The target is a Tat pathway signal protein from Hyphomicrobiales.

Target sequence: MAGKSGLASALAAAVMLSAPVMSANAAPEASVDIELNRLEQNGEACRMTFVTRNGLSADLESSGFEMVVFDAKGLVKMMTVFDFGALPAGKTVVRRFDLPDTGCESVSRILVNGAARCKGAGIEAADCAKALKTKNLTDAEFGS

Starting nanobody (residues numbered sequentially, not by an antibody scheme): EVQLVESGGGLVQAGGSLRLSCVASGIGESLTMIAWYRQPPGNERDWVATINPQMGYVADSVKGRFTVSRDNAKNTLYLQMNSLEPEDTATYYCWDLWNLIWGQGTLVTVSS

A model of the two together, with the target as the first chain:
């Protein structure tokens, strides 16, 4: 009678540490925010209210965006640079412009076609176009 | 006080040319918030042209015939109208989108 059988099964449980794949959190991009807040009939004119915020790190001593206004048939009603003026860093500014002889219900879209002016310390004209974010609180289309 | 004064209108035969002027006073800075409009007899005012630092914009109906320019030293906006057609007959106005001010207008009549 000879029985040598020592079965020591040390199953080392390999703890698979699933390292979370951490997506690097991108720093929030600085932005120039333009919100079309309201279209309001003011007599014969359609009043456009814009709420703007300079989310860049530097003051803008001047700013202006080229916008195209389309009528209900999708035809260009008007195109110009809307001057938002100086925009201090981090500040929100409200601007209003009247489209003369225009019913607000006839405005189908306002297109932000580009940045025409954007001046500040360390700011080039193209920086505002790249940083642009739009928001729309109206029934018309608004954006770039 | 902001004022806009148009001039240069008149009677011209079809195919002719006119240059309109809009002299702005009291605006302080820039002509970029000032646009050309026109009102044909019995019709509503329509946008004609604007200018920014880079370029002028004109309505499709006048593209290739009208150009807009400015002289900041004189606070004057110009509308050069070439190849005029009878449908260009209108009173031409400047509008200040910021100060909400019309000029008094200048009449252009294009005879056939």
């Amino acid at each position: 009678m000879a029985g040598k059988s020592g079965l020591a099964s040390a199953l080392a449980a390999a703890v698979m540490l699933s390292a979370p794949v951490m997506s690097a959190n991108a720093a929030p991009e600085a932005s120039v925010d333009i919100e079309l807040n309201r279209l309001e009939q003011n007599g014969e004119a359609c009043r456009m209210t814009f709420v703007t915020r300079n989310g860049l790190s530097a003051d803008l001593e001047s700013s202006g965006f080229e916008m195209v206004v389309f009528d209900a048939k999708g035809l260009v009603k008007m195109m110009t640079v809307f001057d938002f003026g100086a925009l201090p860093a981090g500040k929100t500014v409200v601007r209003r412009f009247d489209l003369p002889d225009t019913g607000c219900e006839s405005v189908s879209r306002i297109l932000v076609n580009g940045a025409a002016r954007c001046k500040g310390a360390g700011i080039e004209a193209a920086d505002c176009a790249k940083a642009l974010k739009t928001k729309n609180l109206t029934d018309a289309e608004f954006g770039s | 006080e902001v004022q806009l004064v148009e001039s240069g209108g008149g009677l011209v035969q079809a195919g002719g040319s006119l240059r309109l002027s809009c002299v702005a006073s009291g605006i302080g800075e820039s002509l970029t918030m000032i646009a050309w409009y026109r009102q044909p007899p019995g019709n509503e005012r329509d946008w004609v042209a604007t200018i920014n630092p880079q370029m002028g914009y004109v309505a499709d109906s006048v593209k290739g015939r009208f150009t807009v320019s400015r002289d900041n030293a004189k606070n004057t906006l110009y509308l050069q109208m070439n190849s005029l057609e009878p449908e260009d007959t209108a009173t031409y106005y400047c509008w200040d989108l910021w100060n909400l001010i019309w000029g008094q207008g200048t009449l252009v009549t294009v005879s056939s």

Nothing here was measured in a lab: all structures and binding effects are computational predictions.

## Mutant 1: L97→V

The L97→V mutant was built from the starting nanobody, the first baseline, and was predicted to be the weaker binder. In the binder's CDR3, L97 had packed against the target's M78 and F82. With valine, no reliable pose emerged. Valine is shorter and branches close to the backbone, so it may have fallen short of that hydrophobic pair.

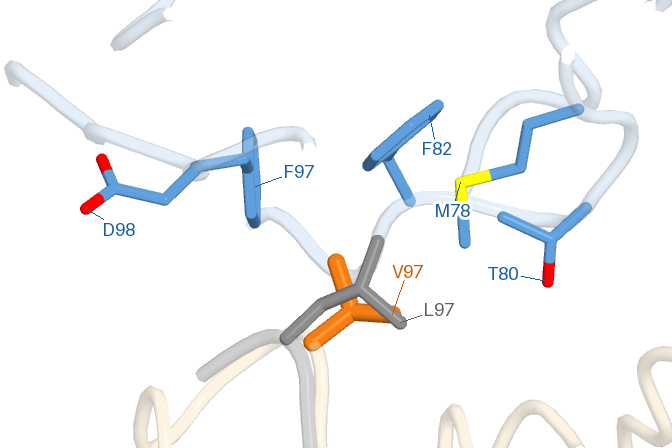
L97→V near target M78, F82 and D98, with the old side chain in gray, the new one in orange and target residues in blue. The close-ups each come from a single predicted structure, whose polar contacts are dashed; some don't hold up in repeat predictions, and the text doesn't count them.

## Mutant 2: L97→E and L100→G

With L97→E and L100→G together in CDR3, predicted binding dropped sharply. The leucines had rested on target M78 and F82 and on target D98, respectively, and the mutant could not be placed with confidence. Glutamate brings charge to a greasy patch, while glycine removes a side chain and loosens the backbone. Either could have been responsible.

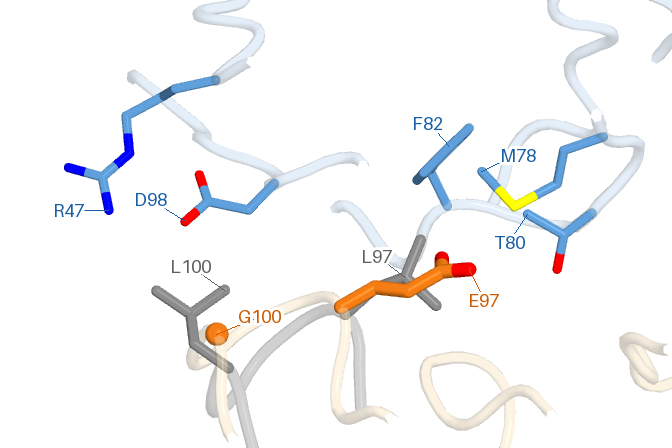
L97→E and L100→G, with target R47, M78, F82 and D98.

## Mutant 3: M33→Y and L97→I

The complex bearing M33→Y and L97→I was predicted to be far looser than the baseline's. Binder M33, in CDR1, had lain against target F82, D83 and F97, sharing F82 with binder L97. The mutant's pose was uncertain. Both replacements are less adaptable in shape than the originals, but their effects could not be separated here.

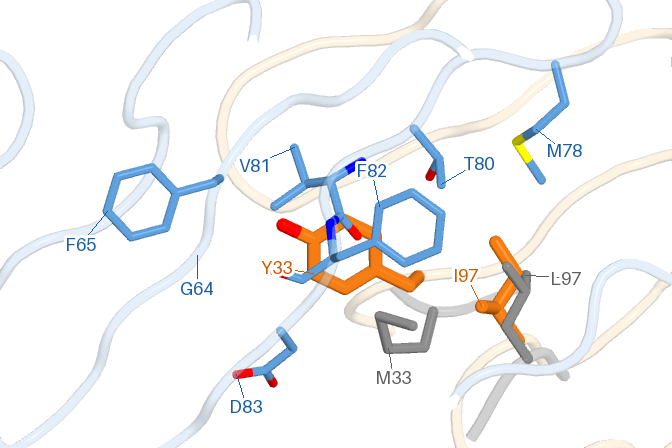
M33→Y and L97→I laid onto the baseline's pose, near target M78, V81, F82 and D83.

## Mutant 4: N52→Y

N52→Y made the nanobody a stronger binder in the prediction. The CDR2 asparagine had hydrogen-bonded to target E66 and touched V81. Tyrosine gave up that bond, kept V81 and reached target D83 and R117, while binder Y57 also settled onto V81.

There were costs: binder W47 lost target K77, binder T50 lost its bond to the M79 backbone, and binder L97 slipped off F82. The broad surface of the new ring apparently outweighed them, and this mutant became the baseline.

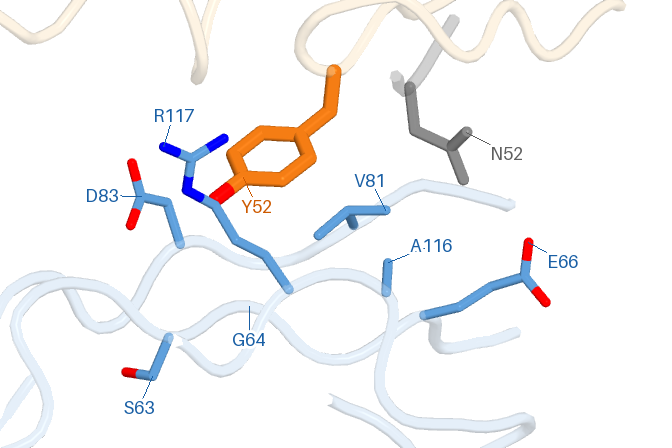
N52→Y among target E66, V81, D83 and R117.

## Mutant 5: L97→F

For L97→F, the computed binding verdict was favorable. The leucine had been left touching only target M78, whereas phenylalanine held M78, recovered F82 and added D98. A larger, flat hydrophobic side chain seemed to span this patch better, which would also fit the earlier loss with the smaller valine. The mutation was carried forward.

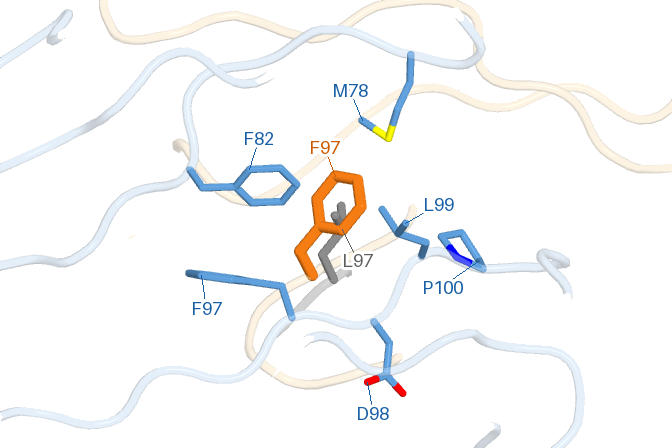
L97→F beside target M78, F82, D98 and L99.

## Mutant 6: L100→E

The L100→E mutation was predicted to be highly detrimental. Binder L100 had packed on target D98, and with glutamate there was no dependable model of the complex. Placing one carboxylate beside another may have caused repulsion, though without a pose that remained an inference.

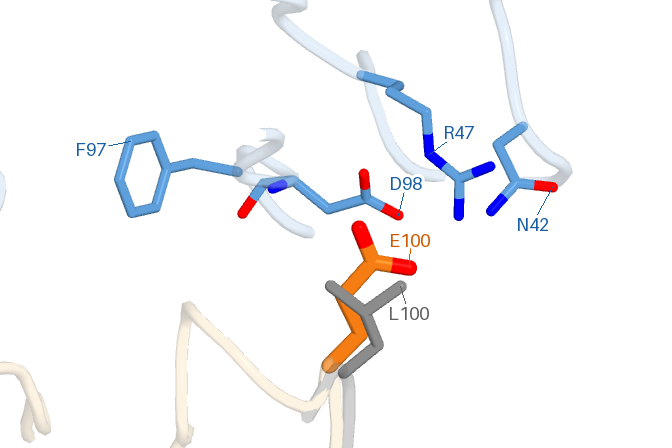
L100→E laid onto the baseline's pose, with target N42, R47, F97 and D98.

## Mutant 7: M33→Y

The M33→Y mutant, built this time without a second mutation, was predicted to be much the weaker binder. Methionine had fitted against target F82, D83 and F97, while tyrosine gave no trustworthy pose. A flexible chain can bend around aromatic neighbors where a rigid ring may simply crowd them. The same problem could have affected mutant 3, although that had a different baseline.

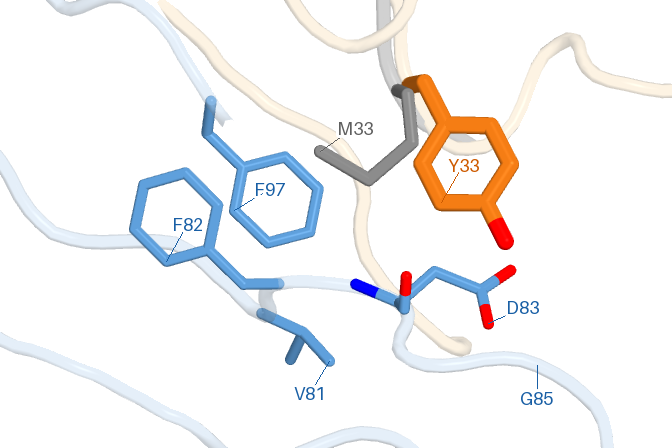
M33→Y laid onto the baseline's pose, near target F82, D83 and F97.

## Mutant 8: M55→T and Y57→F

With M55→T and Y57→F in CDR2, modelled binding rose. Binder position 55 made no lasting contact with the target before or after. At binder position 57, phenylalanine kept the tyrosine's packing on target E66, M79, T80 and V81 but lost the hydrogen bond to E66.

That bond was evidently dispensable, perhaps because it barely repaid the cost of stripping water from its partners. The contacts did not explain the gain, and neither mutation was tried alone. Both entered the baseline.

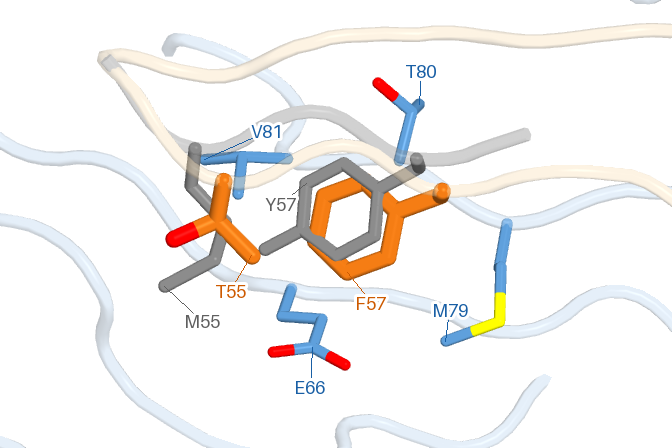
M55→T and Y57→F, with target E66, M79, T80 and V81.

## Mutant 9: L31→D

The complex with L31→D was predicted to be looser than the baseline's. The CDR1 leucine had no steady partner, and aspartate formed a salt bridge with target R117. Binder Y52 gained a hydrogen bond to target D83 but lost its packing on A116 and R117, and binder T50 lost a bond to target T80. The new charge pair may have come at the expense of more valuable packing.

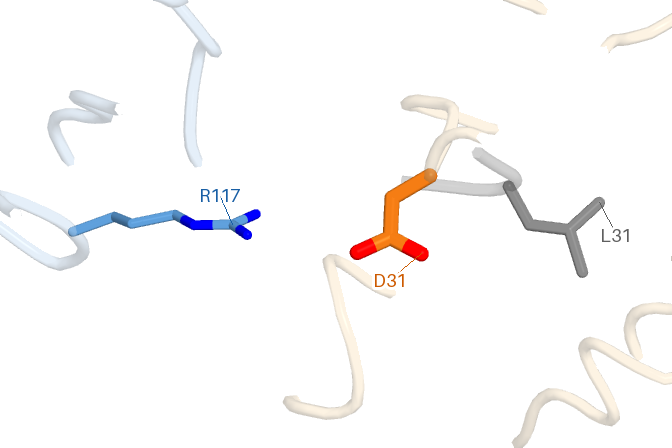
L31→D and target R117, with the old binder laid onto the new pose.

## Mutant 10: W95→Y

W95→Y left the nanobody less potent at binding, according to the prediction. Like tryptophan, tyrosine at this CDR3 position bonded to the backbone of target D98 and packed on P100. The differences lay elsewhere: binder F97 came away from target D98 and L99, and binder T50 lost its bond to T80, although binder Y52 gained one to D83. The larger tryptophan ring may have helped seat the neighboring residues.

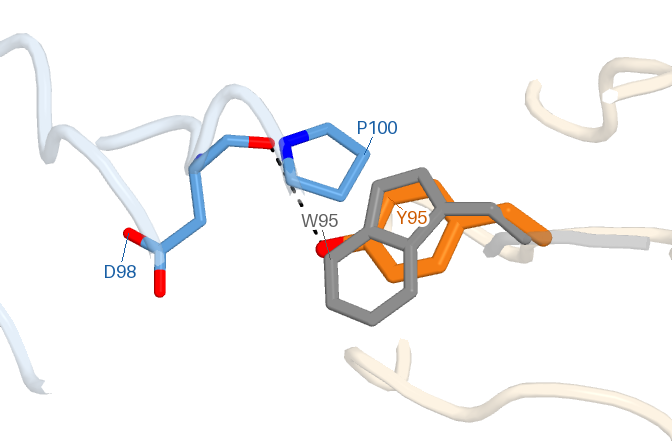
W95→Y next to target D98 and P100.

## Mutant 11: S30→R and Y52→I

For S30→R with Y52→I, the computed verdict was strongly unfavorable. Binder S30, in CDR1, had made no consistent contact, while binder Y52 had covered target V81, D83, A116 and R117. No convincing pose was found for the mutant. Losing the ring was a plausible cause, but the added arginine could not be ruled out.

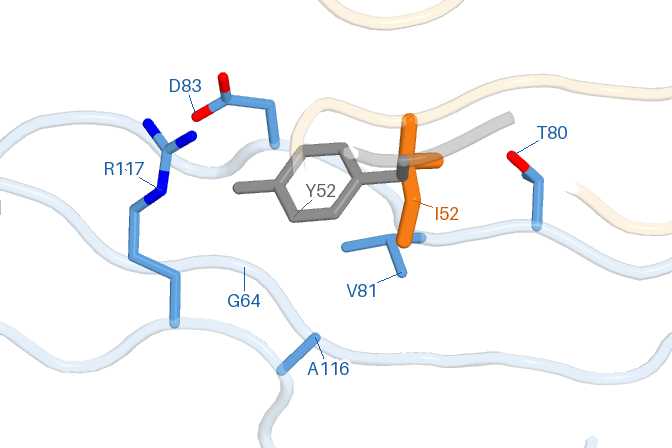
Y52→I laid onto the baseline's pose, among target V81, D83, A116 and R117.

## Mutant 12: T50→D and F97→L

The pairing of T50→D and F97→L was predicted to be very detrimental. In CDR2, binder T50 had hydrogen-bonded to target T80 and the M79 backbone, while binder F97 had covered M78, F82, D98 and L99. The mutant adopted a different pose, with the aspartate bonding to target T92 and the leucine touching T92 and V94. Burying a charge at the original site may have been costly, but the simultaneous loss of the ring left the cause open.

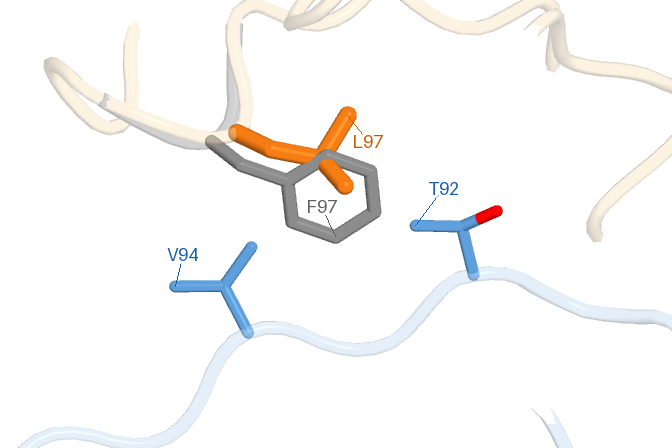
F97→L with target T92 and V94, the old binder laid onto the new pose.

## Mutant 13: Y52→F

Made from the baseline, the Y52→F mutant was the weaker binder in the model. Phenylalanine still packed on target V81, D83 and R117 but no longer on A116, and binder T50 lost its hydrogen bonds to T80 and the M79 backbone. The tyrosine hydroxyl had no steady hydrogen bond of its own to the target, so it may have contributed reach or helped position the loop.

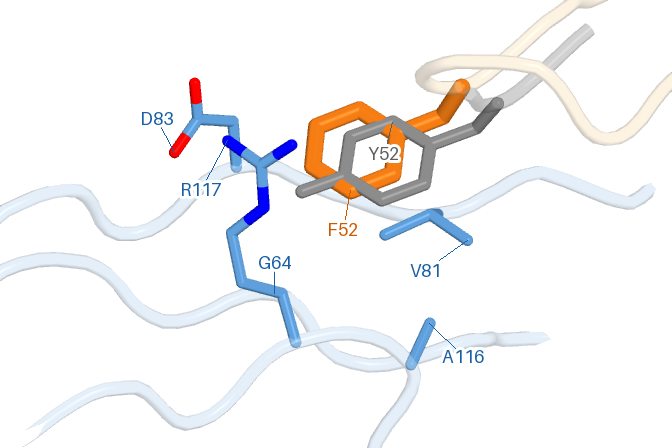
Y52→F among target V81, D83, A116 and R117.

## Mutant 14: L100→W

With L100→W, predicted binding fell steeply. Leucine had sat against target D98, and the tryptophan mutant had no well-defined pose. Since tryptophan is uncharged, repulsion could not be the whole story at this position. Limited room beside D98 would fit both this result and the one for glutamate.

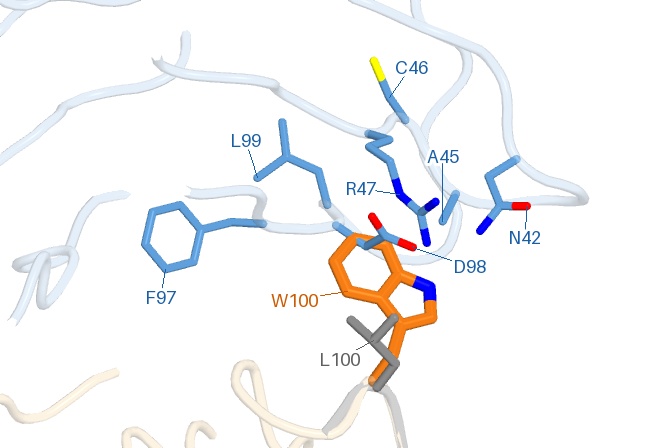
L100→W laid onto the baseline's pose, near target N42, A45, R47 and D98.

## Mutant 15: L100→A

The complex bearing L100→A was predicted to be tighter than the baseline's. Alanine still touched target D98, and its neighbors made new contacts. Binder W95 gained packing on target A45 and D98, and binder F97 exchanged its packing on D98 for a backbone-to-backbone hydrogen bond with it.

A smaller side chain probably let CDR3 approach the target's strand more closely. Glycine in mutant 2 had come with another mutation, so it did not show whether smaller still would help. L100→A joined the baseline.

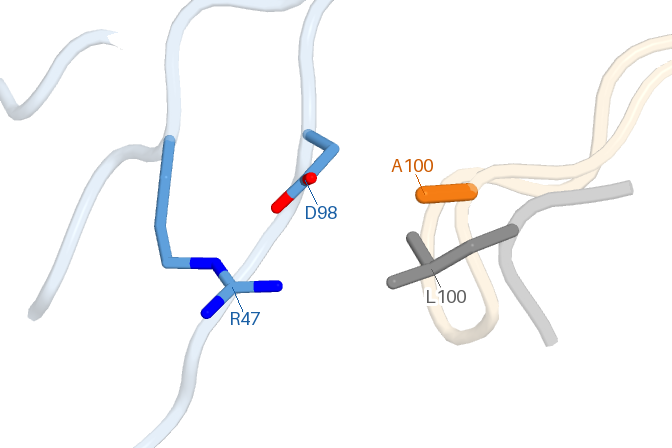
L100→A with target R47 and D98.

## Mutant 16: Y52→M

Y52→M rendered the nanobody far less potent in the prediction. Methionine held on to target V81 but lost the tyrosine's contacts with D83, A116 and R117. The flexibility that seemed useful at binder position 33 was apparently no substitute for a flat ring here.

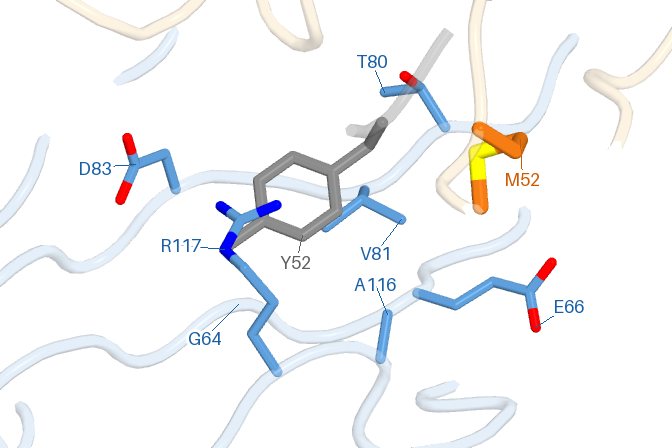
Y52→M near target V81, D83, A116 and R117.

## Mutant 17: Y52→R

The modelled verdict on Y52→R was heavily unfavorable. Arginine formed a salt bridge with target E66 and kept V81, but left D83, A116 and R117. Binder T32 also lost its hydrogen bond to D83, and binder F97 lost contact with target L99. As in mutant 9, a new salt bridge did not appear to compensate for lost packing.

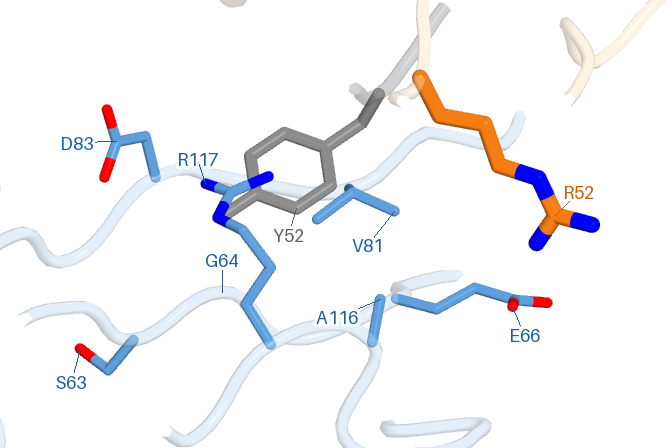
Y52→R among target E66, V81, D83 and R117.

## Mutant 18: Y52→S

The Y52→S mutation was predicted to be detrimental. In place of tyrosine's broad coverage, serine only grazed target R117. Binder T55 picked up target V81, but binder T32 lost its bond to D83 and binder T50 its bond to the M79 backbone. The contacts did not explain why serine cost less than methionine or arginine.

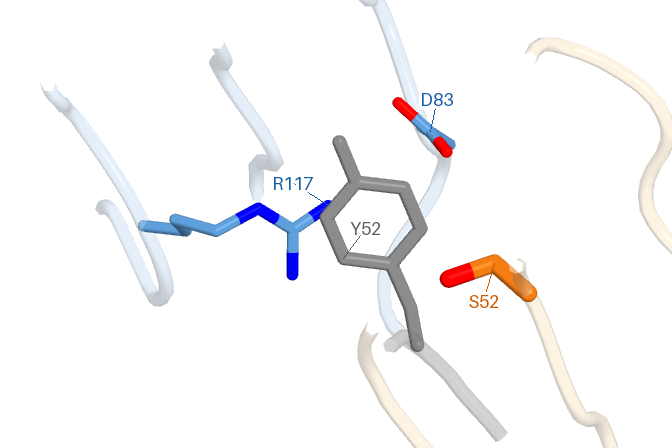
Y52→S with target D83 and R117, the old binder laid onto the new pose.

## What this target wants

The best design was mutant 15, carrying N52→Y, M55→T, Y57→F, L97→F and L100→A. It was predicted to bind far better than the starting nanobody, with a confidently modelled interface.

Final sequence: EVQLVESGGGLVQAGGSLRLSCVASGIGESLTMIAWYRQPPGNERDWVATIYPQTGFVADSVKGRFTVSRDNAKNTLYLQMNSLEPEDTATYYCWDFWNAIWGQGTLVTVSS

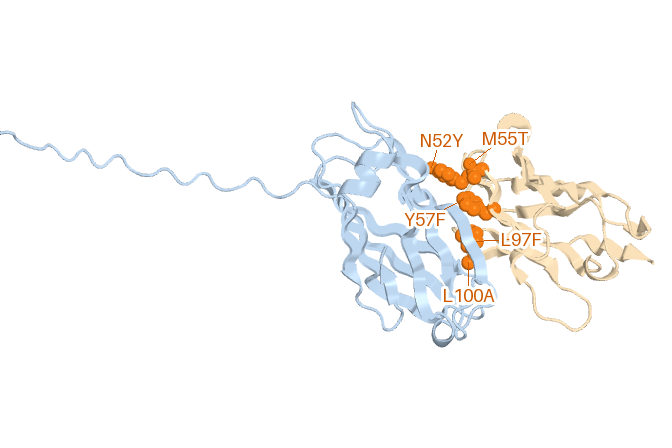
The whole final complex, with the target in pale blue, the binder in pale orange and the side chains that differ from the start as orange spheres.

The predictions favored broad packing across the target's strands. In CDR2, that meant tyrosine at binder position 52, covering target V81, D83, A116 and R117, and a ring at 57 over E66, M79, T80 and V81. Phenylalanine served at 57, though it was tested only alongside M55→T. Binder T50 supplied hydrogen bonds to target T80 and the M79 backbone.

In CDR3, they favored tryptophan at 95 and phenylalanine at 97, both bonding to the target's D98 backbone, with the phenylalanine ring spanning M78, F82, L99 and P100. Position 100 did best with a small, neutral alanine. In CDR1, flexible M33 was preferred to tyrosine against target F82, D83 and F97.

Other binder contacts were never varied, so their preferences remained unknown: T32 with target D83, W98 with target F97, and the framework's Y37 and W102 with P100, R45 with D101, and W47 with M78 and M79.

The predictions argued against bulk or negative charge at binder position 100, a rigid ring at 33, smaller side chains at 95 or 97, replacing tyrosine at 52, and salt bridges gained at the cost of existing packing.